Changing a Minibinder's Interface with an ECF Sigma Factor

The target is an RNA polymerase sigma-70 factor of the ECF subfamily from Cytophagales, or possibly one domain of it: MLDNQVNLLVKRIINKEKEAFEIVFNEYYKALCNYAFRFLDEYEEAEEIVQDVFVKFWEKCDTIAEDSSLKSYLYRSVHNTCLNHIKHLKVRDSYRQHIIDQMEHAEEANYEGDEGKNIQAEIYKAIDELPPQCKKIFKLSRFEGLKYQEIADHMGLSIKTIEVQMGKALRVLRESLKEFKR

The starting binder has 67 residues: SREELAARLRARVRSEVAAASRGGSRRERRRRIRKAQRVLHLIRLLFPDSDLEELQEEVDIVADEVN

Computed backbone of the complex, before any changes:
């Protein structure tokens, strides 16, 4: 059963086997970056957070309980690191608090699964390339689930501006993903 | 791909080194160098056969300048 192979991987990690670390990294890296990107402005920031989490994970992996869920451990580690990062951002308190609230409501169902990994990677890359205001508005609407009026209030913009920026974002994303007929 | 990841990690090391060379407070420059060293460590874990001598030297040169 697959559970047996997962248990063996945890034991190999606890024993600081480098090949086991590589397997875990390759399995979770992209998914963890996508998760972090929901709460961060730039995909590069997400990658940096996840990279730091993996360095710390390697340093402490021999202290992990043998019955641990690696997935849960890594997602919680990324979540907490993002939260600390966001708490120290130089942004409006209302914006910071809103992101923190959204993180508190994030569930494991938000974990990136194996579904459509190639097309998900292209979507996230295209989102990262959006103009900054456009990207922020898109992420607040699509990833954080804010209604347009809530985004407008939060950013000090009109709801019409939010609508225009979302239209722009969708157009850019359609063009960027044309190869996948989307 | 594995090769694209390696390239991105190497680029991150160089980006941190370049930022440290451009200036800022000594504390900020040291922070950048520590980040570069941490990413180098990750590359060694993931790509143990990689030749990192040149990249390590690039980091070491700037590290000496900020000390």

The site on the target combines a hydrophobic patch (F21, F25, Y29, V55 and W58) with polar Q51 and the acidic residues E22, E47, E48 and D52. The binder meets it with leucines and arginines from its first two helices. Every structure and outcome here is computed by a prediction model, and no binding has been measured. Each round makes one change to the baseline, the best design so far.

Round 1. R2L replaces an arginine in binder helix 1 that forms a salt bridge with target E22. The variant ranks far worse, and the model cannot place it reliably on the target. Leucine has no charge to offer the glutamate, so loss of the ion pair is a likely cause.

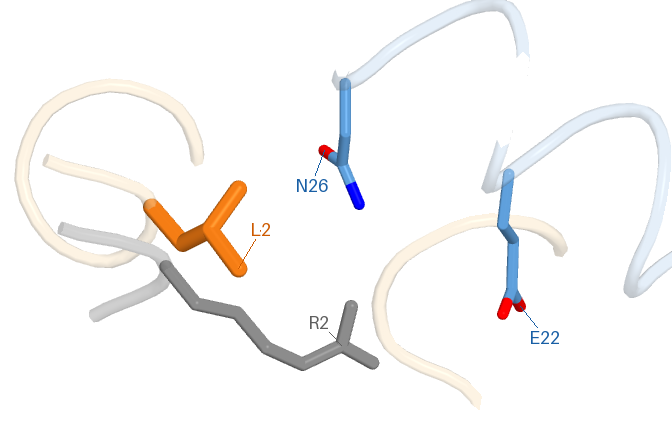
R2L is shown near target E22 and N26, with the old side chain gray, the new one orange and target residues blue. Only one of the repeated predictions is pictured each time, with dashes for its possible hydrogen bonds; a bond that most other predictions lack is treated as absent in the text.

Round 2. L45I alters a helix 2 leucine that rests against target F21 and W58. The predicted effect is negative. No dependable binding geometry emerges, but isoleucine branches closer to the backbone than leucine and may fit these aromatic rings less well.

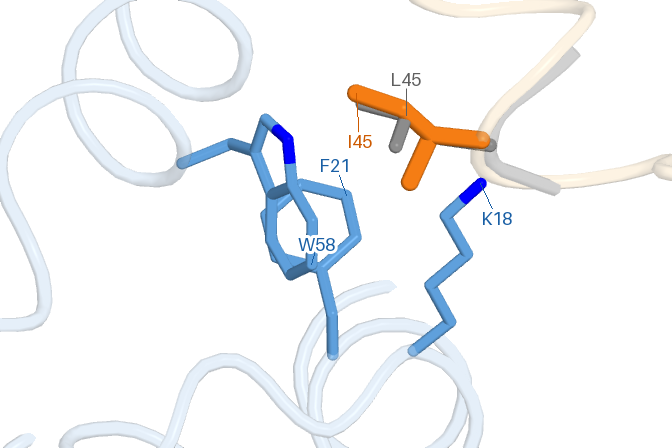
L45I is shown with target K18, F21 and W58.

Round 3. L42I makes the same exchange at a helix 2 position surrounded by target F21, F25, Q51 and V55. It comes out far behind in the prediction, with its placement uncertain. Since the two side chains are isomers, this enclosed position probably depends on shape as well as hydrophobicity.

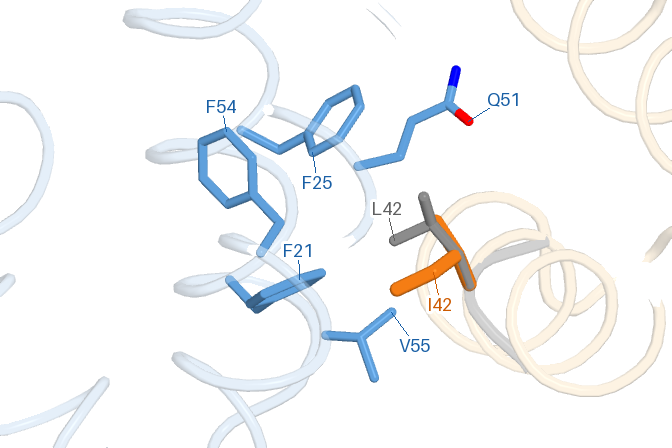
L42I is overlaid on the baseline complex among target F21, F25, Q51, F54 and V55.

Round 4. L46F puts an aromatic ring in place of the helix 2 leucine touching target F21, E22 and F25. The change is predicted to destabilize the complex greatly. New contacts cannot be assigned with confidence, though the ring may be too bulky for the space beside the target's phenylalanines.

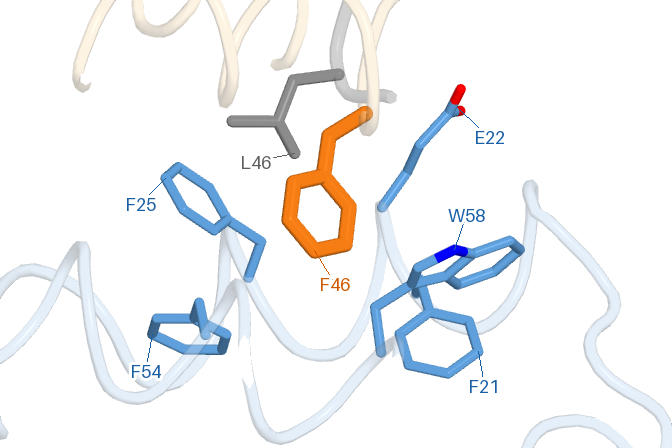
L46F is shown with target F21, E22, F25, F54 and W58.

Round 5. L9Y replaces the helix 1 leucine lying against target Q51. This variant ranks far worse and has no convincing docked arrangement. A plausible reason is that the long, rigid tyrosine cannot fit between the binder and target helices.

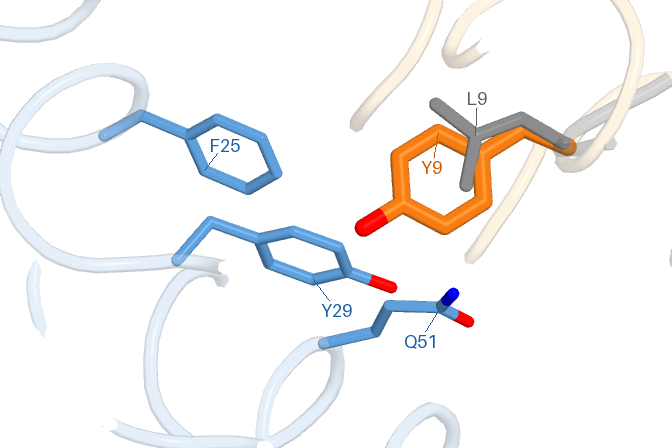
L9Y is overlaid on the baseline complex near target F25, Y29 and Q51.

Round 6. R2H substitutes histidine for the arginine paired with target E22. The predicted effect is strongly negative, and the binder's position becomes uncertain. Histidine is shorter and mostly uncharged at neutral pH, so it probably cannot maintain the salt bridge.

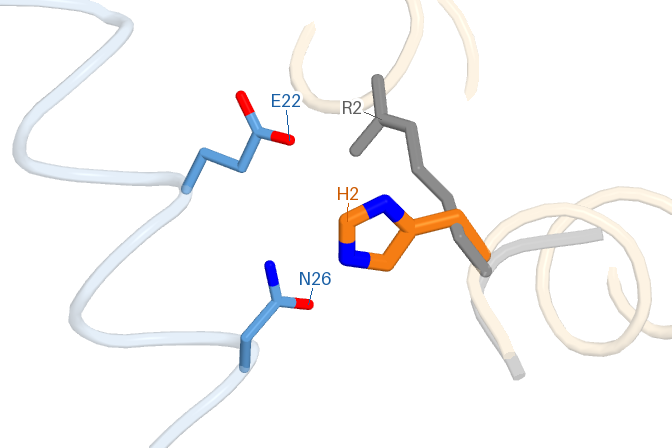
R2H is overlaid on the baseline complex beside target E22 and N26.

Round 7. R2Y exchanges the same partner of target E22 for tyrosine. The design falls far behind the baseline in the prediction, leaving no trustworthy interface to inspect. Tyrosine is long and can donate a hydrogen bond, which suggests that these properties cannot stand in for positive charge.

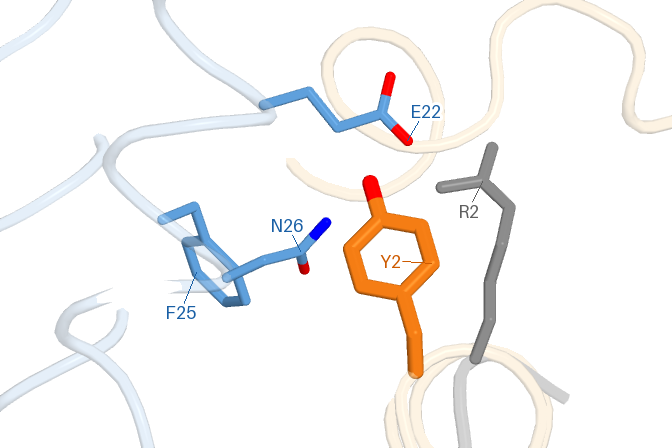
R2Y is overlaid on the baseline complex beside target E22, F25 and N26.

Round 8. R12Y changes a helix 1 arginine that lies along target E48, forms a salt bridge with it and hydrogen-bonds to target Q51. The ranking is far worse, and the mode of binding is unresolved. A neutral ring presumably cannot reproduce the combined interactions of arginine's flexible stem and charged tip.

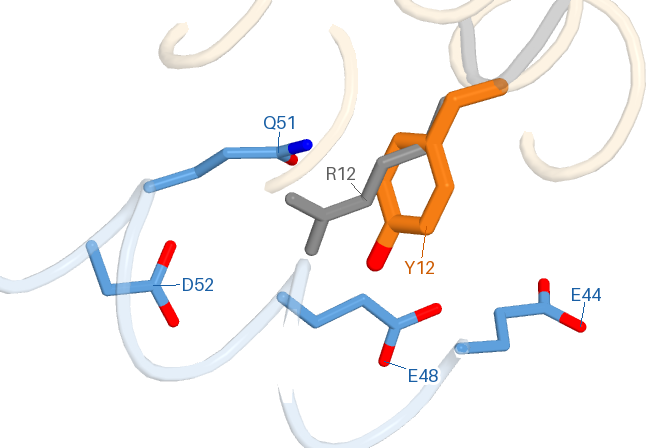
R12Y is overlaid on the baseline complex with target E44, E48, Q51 and D52.

Round 9. L46V shortens the helix 2 leucine that contacts target F21, E22 and F25. The variant ranks better and becomes the baseline. Valine keeps both phenylalanine contacts but no longer touches E22. Elsewhere, binder K35 gains a salt bridge with target D52, and binder R38 gains one with target E59. The smaller side chain may let helix 2 settle more favorably, an interpretation consistent with the result for bulky L46F.

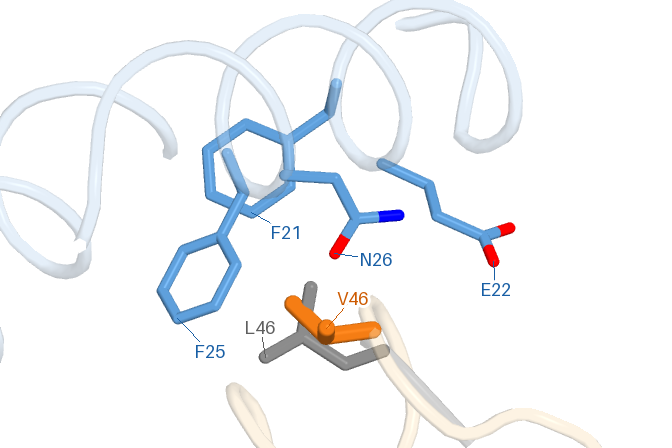
L46V is shown with target F21, E22, F25 and N26.

Round 10. L9I moves the branch point of the helix 1 side chain that meets target Q51. The change is predicted to stabilize the complex and is carried forward with L46V. Isoleucine also touches Q51, so the contacts do not explain the gain. Together with L9Y, the result suggests a preference for a compact aliphatic residue.

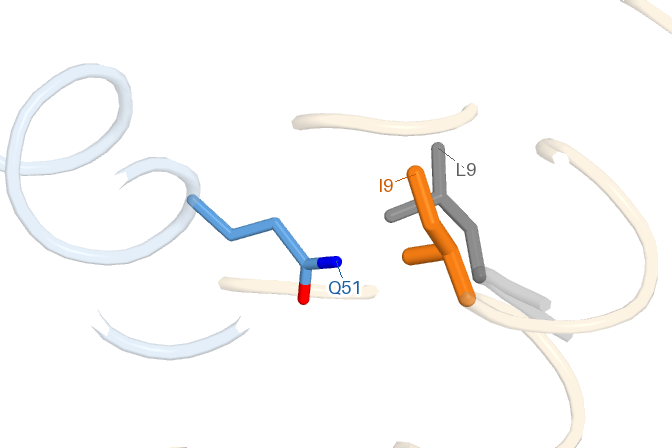
L9I is shown against target Q51.

Round 11. D64R reverses the charge of a helix 3 residue that has no persistent contact with the target. The predicted effect is roughly neutral, and the baseline keeps D64. Arginine finds no lasting partner either, probably because the position lies too far from the interface.

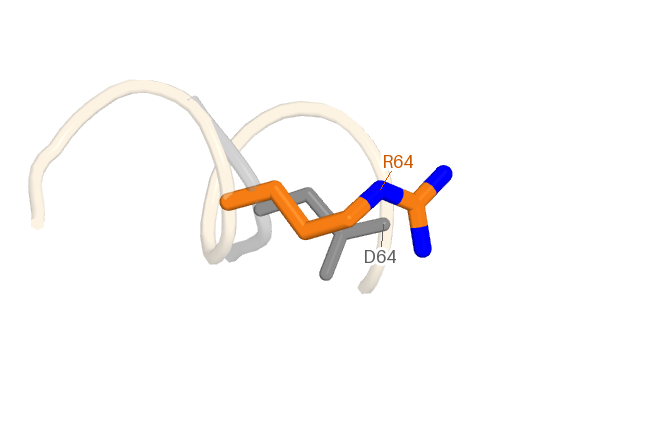
D64R is shown with no target residue near enough to draw.

Round 12. R2N replaces the arginine that, in the current baseline, both pairs with target E22 and hydrogen-bonds to target N26. The variant ranks far worse and cannot be docked with confidence. Asparagine is polar but short and neutral. Like leucine, histidine and tyrosine, it lacks the long, positively charged side chain that this position appears to need.

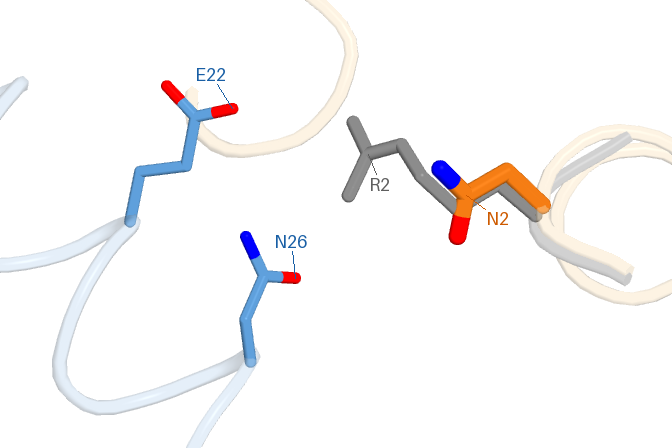
R2N is overlaid on the baseline complex beside target E22 and N26.

Round 13. R38E reverses the charge of a helix 2 arginine that leans on target V55 and forms a salt bridge with target E59. A large destabilization is predicted, with no reliable structure for the complex. Glutamate probably turns attraction to E59 into repulsion.

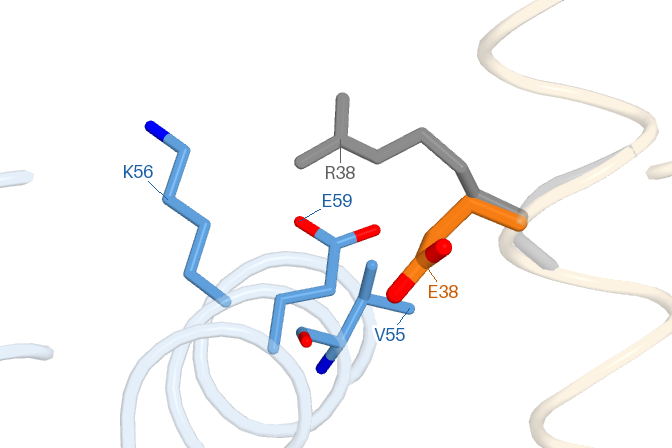
R38E is overlaid on the baseline complex near target V55, K56 and E59.

Round 14. S15R puts arginine in place of a helix 1 serine that makes no consistent target contact. It comes out ahead in the prediction and joins the baseline. R15 forms salt bridges with target E44 and E48, which apparently outweigh its closeness to the like charge of target R142. Farther along the helix, binder E4 now touches target Y124, while binder R8 hydrogen-bonds to Y124 and rests against target F143. These added contacts may also contribute.

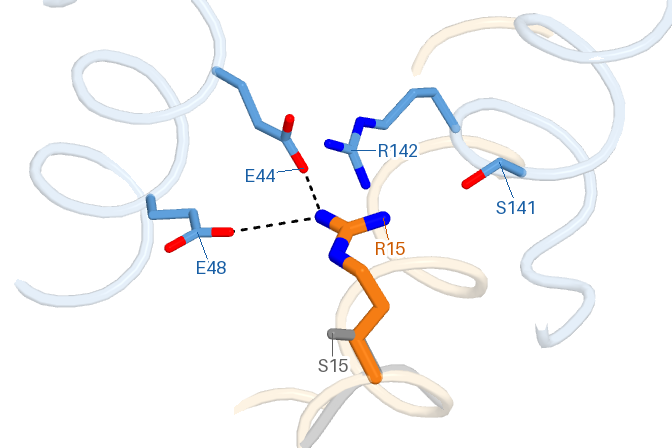
S15R is shown with target E44, E48, S141 and R142, with the previous binder superimposed on the new complex.

Round 15. E4I places a hydrophobic residue where a helix 1 glutamate touches target Y124. The variant ranks about the same, and the change is not kept. I4 has no regular target partner, binder R8 loses its contacts with target Y124 and F143, and binder A11 loses its contact with F143. These interactions may therefore add little, although the contacts alone do not settle why the ranking holds.

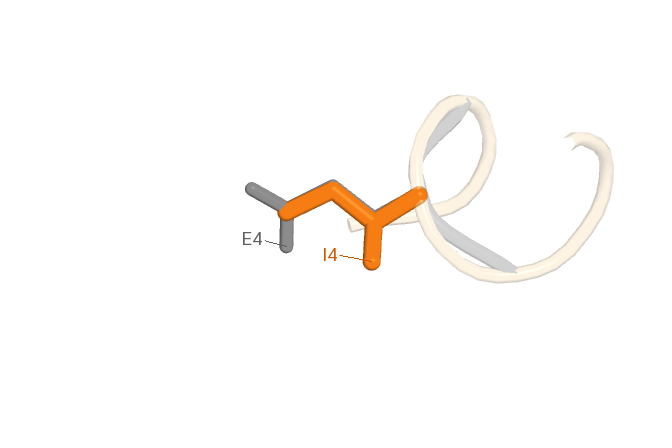
E4I is shown with the previous binder superimposed on the new complex and no target residue near enough to draw.

The best design is L9I+S15R+L46V, which ranks far better than the start and has a confidently predicted interface: SREELAARIRARVRREVAAASRGGSRRERRRRIRKAQRVLHLIRLVFPDSDLEELQEEVDIVADEVN

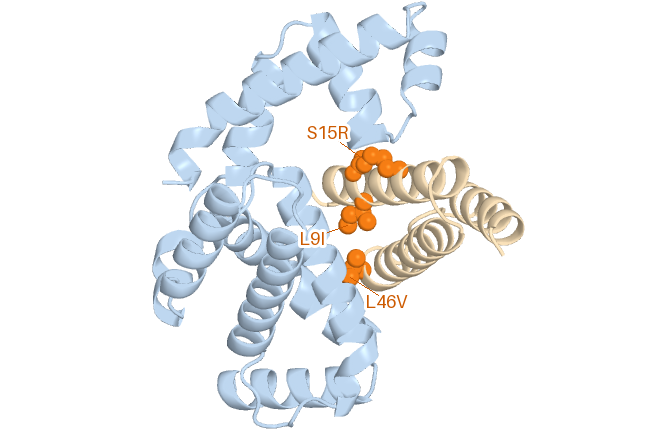
The final complex is shown with the target pale blue, the binder pale orange and the side chains that differ from the start as orange spheres.

Against this target, the predictions favor long, positively charged side chains facing the acidic residues. On binder helix 1, R2 pairs with target E22, R8 with E47, and R15 with E44 and E48, while R12 now pairs with target D52 and hydrogen-bonds to Q51 and the backbone of E48. On helix 2, K35 pairs with target D52 and R38 with E59. Direct changes support arginine at positions 2, 12, 15 and 38, whereas the roles of R8 and K35 rest on modelled contacts alone.

The predictions also favor aliphatic residues of particular shapes: leucine at binder positions 42 and 45 and the smaller valine at 46 against the target's aromatic patch, with isoleucine at 9 against target Q51. Binder L5, which is not varied, covers target F25 and Y29. The changes to avoid are removing the positive charge at 2 or 12, reversing it at 38, placing bulky rings at 9 or 46, and treating isoleucine as equivalent to leucine at 42 or 45.